Tuning an antibody against a Coat F domain protein

The target was a Coat F domain-containing protein from Paenibacillaceae: MPITAKELEYIADSMSNEDLLIKQCTAAAASCTNPQIQQVLLHQSQVHMQHYQALLNCLQQHQAIAPTQPQS

The starting binder was an antibody Fv, with heavy and light variable domains: VH: QVQLVQSGAEVKKPGSSVKVSCKASGYPFSHLKISWVRQAPGQGLEYLGIIVLIPNYMNYNEKFKGRVTITADKSTSTAYMELSSLRSEDTAVYYCARRTAGSGDDDEYRPVWGQGTMVTVSS VL: DVVMTQSPLSLPVTLGQPASISCRSSQSLVDSYGDNLLYWFQQRPGQSPRRLIYEGSNRDSGVPDRFSGSGSGTDFTLKISRVEAEDVGVYYCMQAIQVSVTFGQGTKLEIK

All structures and outcomes described here were computed, and none came from an assay. Numbering runs sequentially along each chain. Antibody residues are marked heavy or light, and all others belong to the target.

The site was mostly helical, spanning target I3 to D19 and a second stretch that included Y52, L56, L59 and Q63. In the starting model, heavy CDR2 covered a largely hydrophobic surface around L8, A12, M15 and L59, while heavy K33 and heavy R99 formed salt bridges with D13. The light chain met the target's N-terminal end, where light D35 and light E55 paired with K6. Each variant was built on and compared with the best design so far, called the parent.

The first variant combined heavy K33->N with heavy Y109->N and was predicted to improve binding. In CDR1, heavy N33 gave up the lysine's salt bridge to D13 for a hydrogen bond to E9. In CDR3, heavy N109 lost the tyrosine's faint contact with D13. Heavy R99 now lay against E9 and formed a salt bridge with it as well as with D13. Removing a nearby positive charge may have let the arginine serve both acids, though neither mutation was tested alone. Both were carried forward.

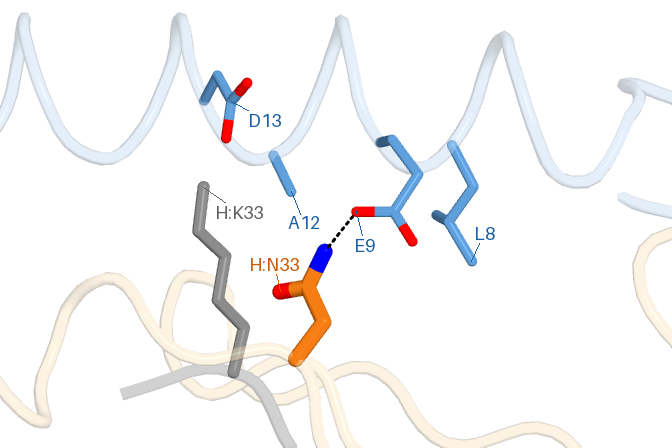
Heavy K33->N, with the old side chain in gray, the new one in orange, and target L8, E9, A12 and D13 in blue. Dashes in these pictures mark polar contacts in a single prediction; a bond that most other predictions lack is treated as absent in the text.

Light G56->A, in CDR2, was predicted to be tolerated. Neither glycine nor alanine made steady contact with the target, so the added methyl group had little to offer. Heavy R99 lost its packing against E9 at no evident cost, and the parent was kept.

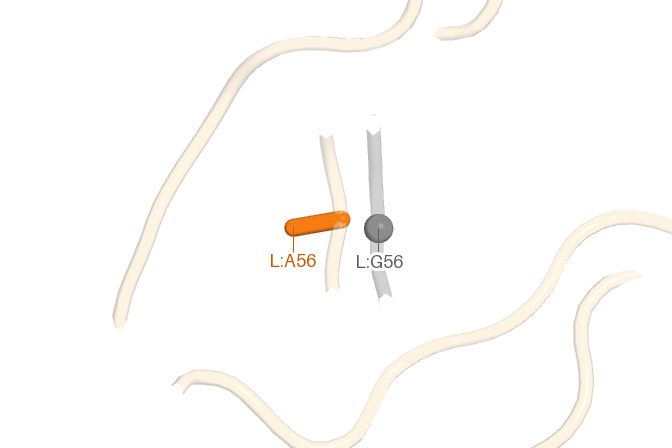
Light G56->A, with no target residue near enough to be drawn.

With heavy I54->V and light V101->L together, the modelled interface was about as good as before. The smaller heavy V54 kept the isoleucine's contacts with M15, D19 and Y52 and added S16, while light position 101 only grazed A5 with either side chain. Heavy S103 also settled against K6, but these shifts brought no net gain and the pair was set aside.

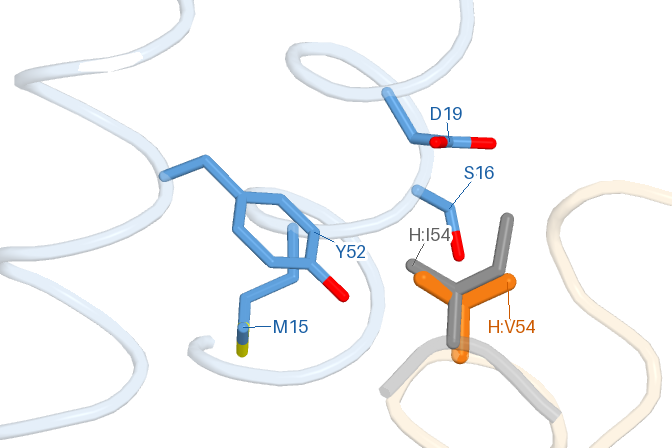
Heavy I54->V beside target M15, S16, D19 and Y52.

Heavy Y57->M left predicted binding essentially unchanged. The tyrosine ring in CDR2 had rested on L8, L59 and Q63, whereas the flexible methionine reached I65 instead, and heavy S103 gained a hydrogen bond to Y10. The new contacts may have offset the lost ones. The parent kept its tyrosine.

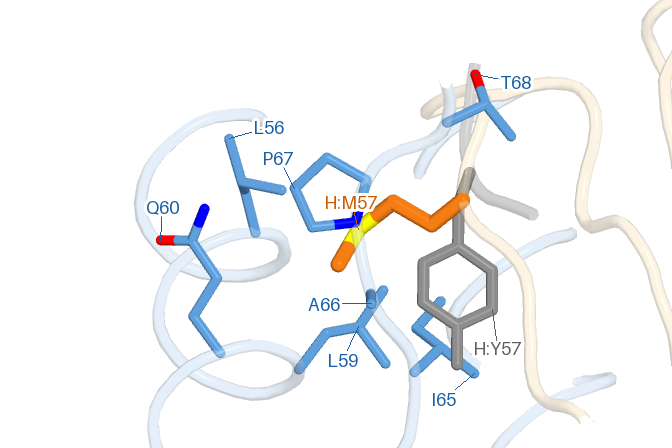
Heavy Y57->M with nearby target residues, including L56, L59, Q60 and I65.

The variant carrying heavy R99->K and light I97->L was expected to bind about as well as the parent. Lysine preserved the salt bridge to D13 but lost the arginine's packing and salt bridge with E9. In light CDR3, leucine skimmed I3 and T4 as isoleucine had, and also brushed A5. This suggested that pairing with D13 might be enough at heavy position 99. Neither mutation was retained.

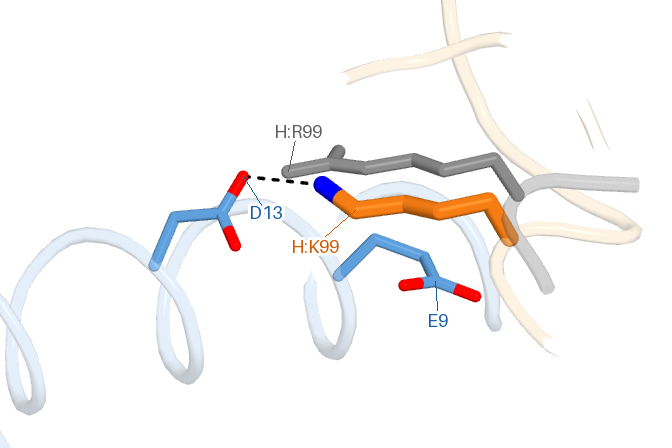
Heavy R99->K next to target E9 and D13.

Light Q98->M was predicted to be neutral. This CDR3 glutamine had only glancing contact with I3 and A5, and the methionine only with A5. A more hydrophobic side chain probably found little to bury at this edge of the interface, and the parent stood.

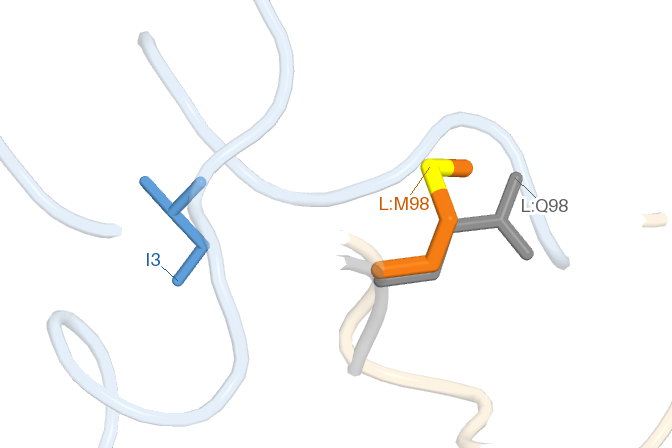
Light Q98->M near target I3.

Heavy P55->A was predicted to be advantageous. The proline had touched M15, L56 and L59, and of these the alanine kept only M15. Its neighbours gained, however: heavy I54 reached A12 and made a backbone hydrogen bond to Y52, while heavy H31 formed a hydrogen bond to D19. Proline restricts the backbone, so replacing it plausibly let CDR2 settle into a position worth more than the hydrophobic contact it gave up. This variant became the parent.

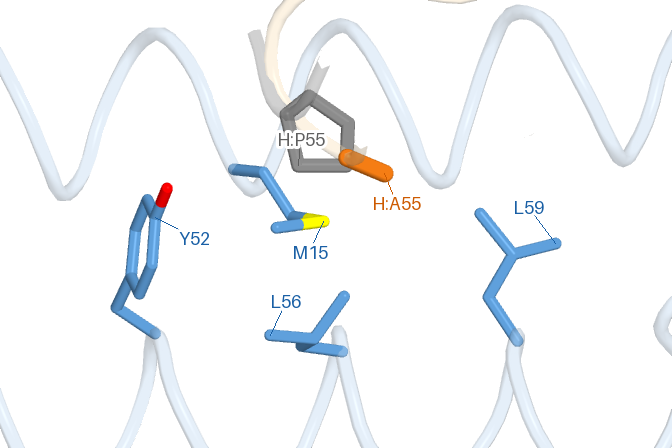
Heavy P55->A among target M15, Y52, L56 and L59.

Heavy I54->V was then made alone on the new parent, and the modelled interface improved. Valine retained contact with M15 and D19 and the backbone hydrogen bond to Y52, but shed the isoleucine's packing against A12, S16 and Y52. Those losses did not explain the gain. The same mutation had brought no benefit earlier, when heavy position 55 was proline and light V101->L came with it. The shorter side chain may have suited the alanine-containing loop, or the light mutation may have masked its effect. Heavy V54 was carried forward.

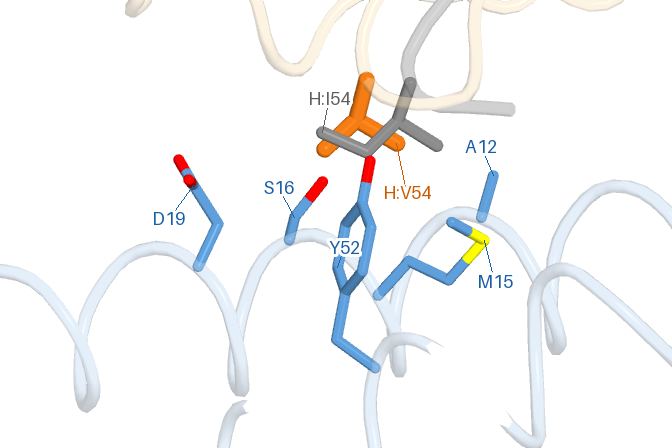
Heavy I54->V with target A12, M15, S16, D19 and Y52.

Heavy Y57->L was predicted to be tolerated. Leucine held on to L59 and exchanged L8 and Q63 for Q60, while heavy V54 picked up A12 and heavy A101 picked up A5. Together with the methionine result, this implied that a sizeable hydrophobic side chain could stand in for the aromatic ring. It offered no advantage, so tyrosine stayed.

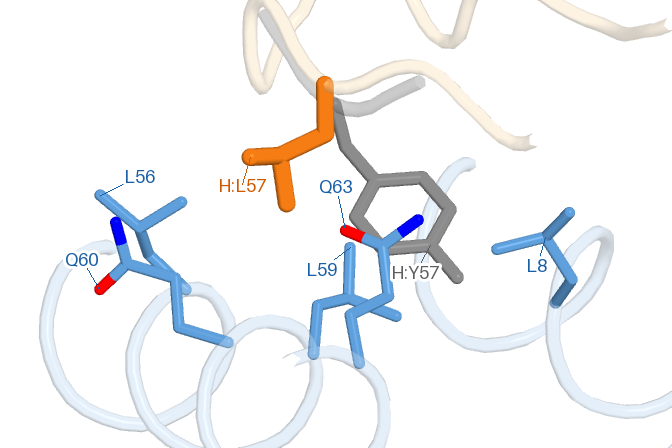
Heavy Y57->L facing target L8, L56, L59, Q60 and Q63.

Pairing heavy I50->L with light L37->Y was predicted to impair binding. Both positions kept their partners, L8 for the heavy residue and T4 and K6 for the light one. Around them, light D35 lost its salt bridge to K6, light I97 drew away from T4, and heavy R99 no longer packed against E9. The bulky tyrosine may have disturbed the arrangement around K6, but the altered branching at heavy position 50 could also have been responsible. The pair was dropped.

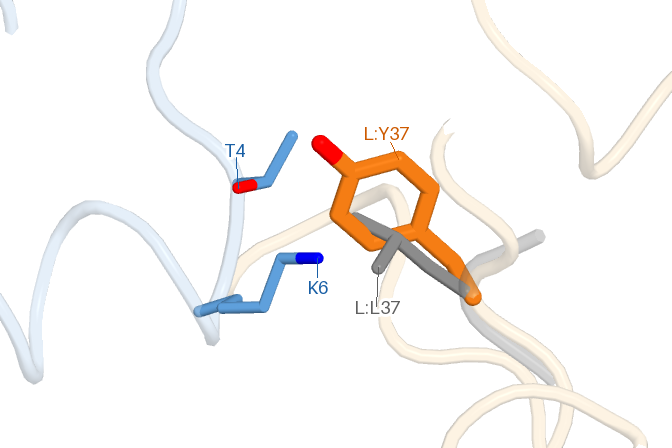
Light L37->Y alongside target T4 and K6.

Light D31->E made no appreciable difference to predicted binding. Both acids sat at the fringe of T4 and K6, and the longer glutamate did not turn that proximity into a salt bridge. Light I97 again lost its packing against T4, which suggested that this contact was dispensable by itself. The parent was unchanged.

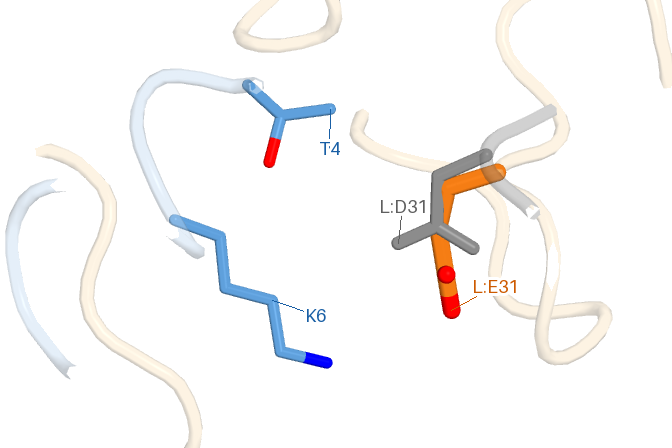
Light D31->E near target T4 and K6.

Heavy S103->W and light V99->L together gave a variant expected to bind much like the parent. In heavy CDR3, the serine had hardly reached K6 and Y10, whereas tryptophan lay against K6, E9 and Y10. Light L99 covered I3 and L8 just as valine had. The extra contact did not pay off, perhaps because covering charged residues with a large ring costs them some hydration. Neither mutation was taken up.

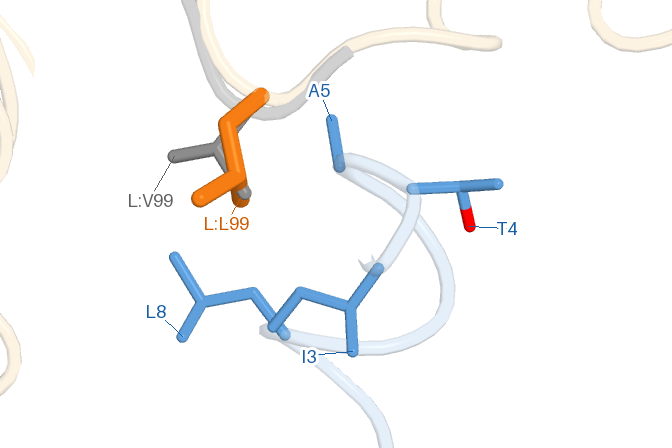
Light V99->L with target I3, T4, A5 and L8.

Shortening an acid in CDR2, light E55->D, was predicted to be tolerated. Aspartate kept the salt bridge to K6 but lost the glutamate's packing against it. Meanwhile heavy S103 formed a hydrogen bond to K6, and heavy A101 met A5. Charge seemed to matter more here than side-chain length, and the parent kept its glutamate.

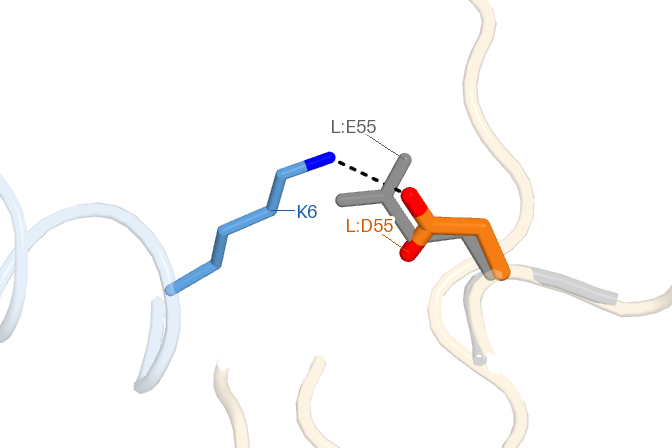
Light E55->D beside target K6.

When heavy V54->R was combined with heavy R99->H, the modelled interface deteriorated sharply. Heavy R54 touched M15, D19 and Y52 and gained a salt bridge to D19, but its backbone hydrogen bond to Y52 disappeared, as did the bond from heavy H31 to D19. Heavy H99 offered only a hydrogen bond to E9 in place of salt bridges to E9 and D13. A short, mostly uncharged histidine was probably a poor match for those acids, and arginine may have crowded CDR2. The two effects could not be separated, and both mutations were discarded.

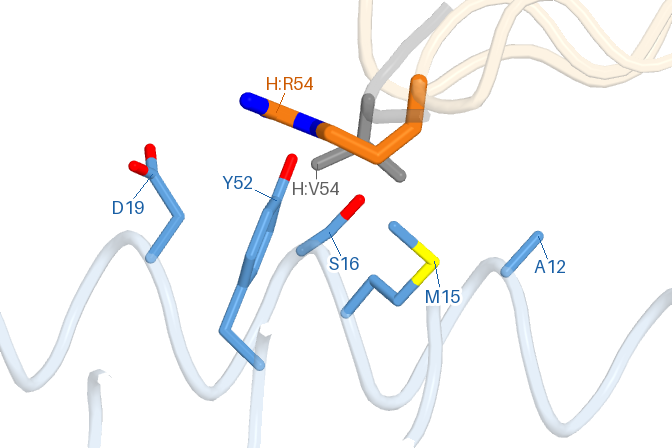
Heavy V54->R among target A12, M15, S16, D19 and Y52.

Heavy R99->K on its own was predicted to leave binding about the same. As before, lysine held D13 and let go of E9, and this time heavy A101 gained contact with A5. Both lysine variants thus kept a positive charge paired with D13, which the histidine variant lacked. That pointed to the charge as the useful feature, without proving that histidine caused the earlier decline. Arginine remained in the parent.

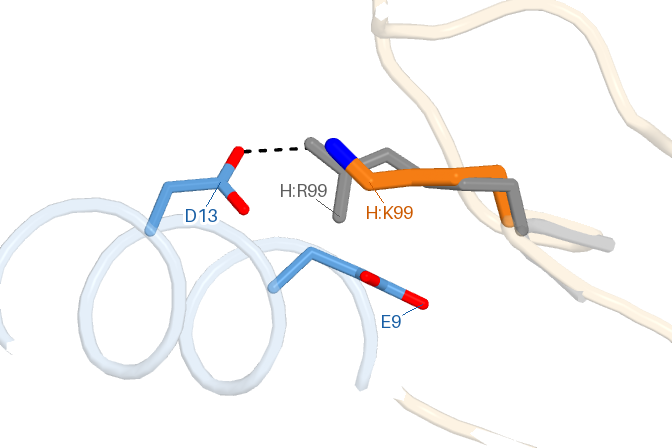
Heavy R99->K facing target E9 and D13.

The heavy V52->P variant was expected to be a far weaker binder. Valine had sat snugly against L8 and A12, and proline scarcely reached either. Packing between heavy R99 and E9 and between light I97 and T4 was also lost, and new contacts from heavy V54 to A12 and heavy A101 to A5 did not compensate. Proline lacks both valine's branched side chain and a backbone NH, so it probably distorted CDR2 as well as loosening a hydrophobic contact. It was not kept.

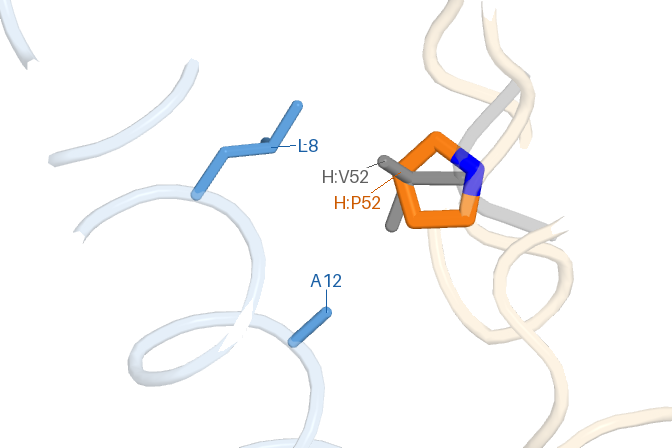
Heavy V52->P next to target L8 and A12.

The best design overall carried heavy K33->N, heavy I54->V, heavy P55->A and heavy Y109->N, with the light chain unchanged. It was predicted to be a far better binder than the start, and its interface was modelled with confidence. Its sequence was: VH: QVQLVQSGAEVKKPGSSVKVSCKASGYPFSHLNISWVRQAPGQGLEYLGIIVLVANYMNYNEKFKGRVTITADKSTSTAYMELSSLRSEDTAVYYCARRTAGSGDDDENRPVWGQGTMVTVSS VL: DVVMTQSPLSLPVTLGQPASISCRSSQSLVDSYGDNLLYWFQQRPGQSPRRLIYEGSNRDSGVPDRFSGSGSGTDFTLKISRVEAEDVGVYYCMQAIQVSVTFGQGTKLEIK

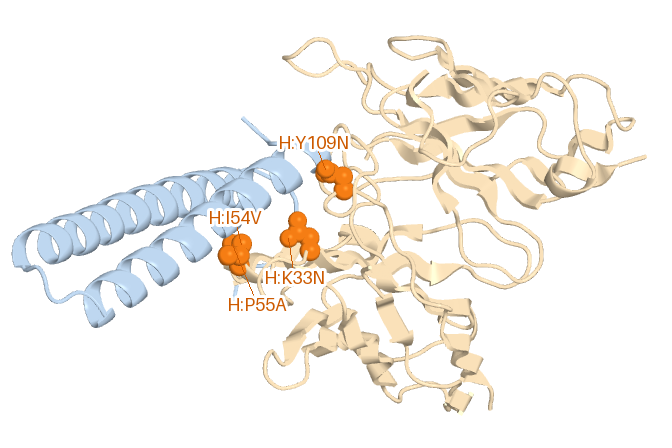
The whole final complex, with the target in pale blue, the binder in pale orange and the side chains that differ from the start as orange spheres.

Against this target, the predictions favored compact hydrophobic side chains in heavy CDR2: heavy I50 and heavy V52 on L8, the latter also on A12, and heavy V54 and heavy A55 on M15. That arrangement came with hydrogen bonds from the heavy V54 backbone to Y52 and from heavy H31 to D19. Heavy position 57 accepted tyrosine, leucine or methionine. At the acidic E9 and D13, the models favored arginine or lysine at heavy position 99, along with asparagines at heavy positions 33 and 109, which were only tested together. On the light side, they favored acids at positions 35 and 55 around K6, with light L37 alongside, a backbone hydrogen bond from light A96 to A5, and valine or leucine at light position 99 over I3 and L8.

The predictions argued against proline at heavy position 52 and preferred alanine to proline at heavy position 55. They also disfavored heavy R54 combined with heavy H99, and heavy L50 combined with light Y37. Larger side chains at the rim brought no predicted benefit, so the features to preserve were a closely fitting heavy CDR2 and complementary charges facing K6 and D13.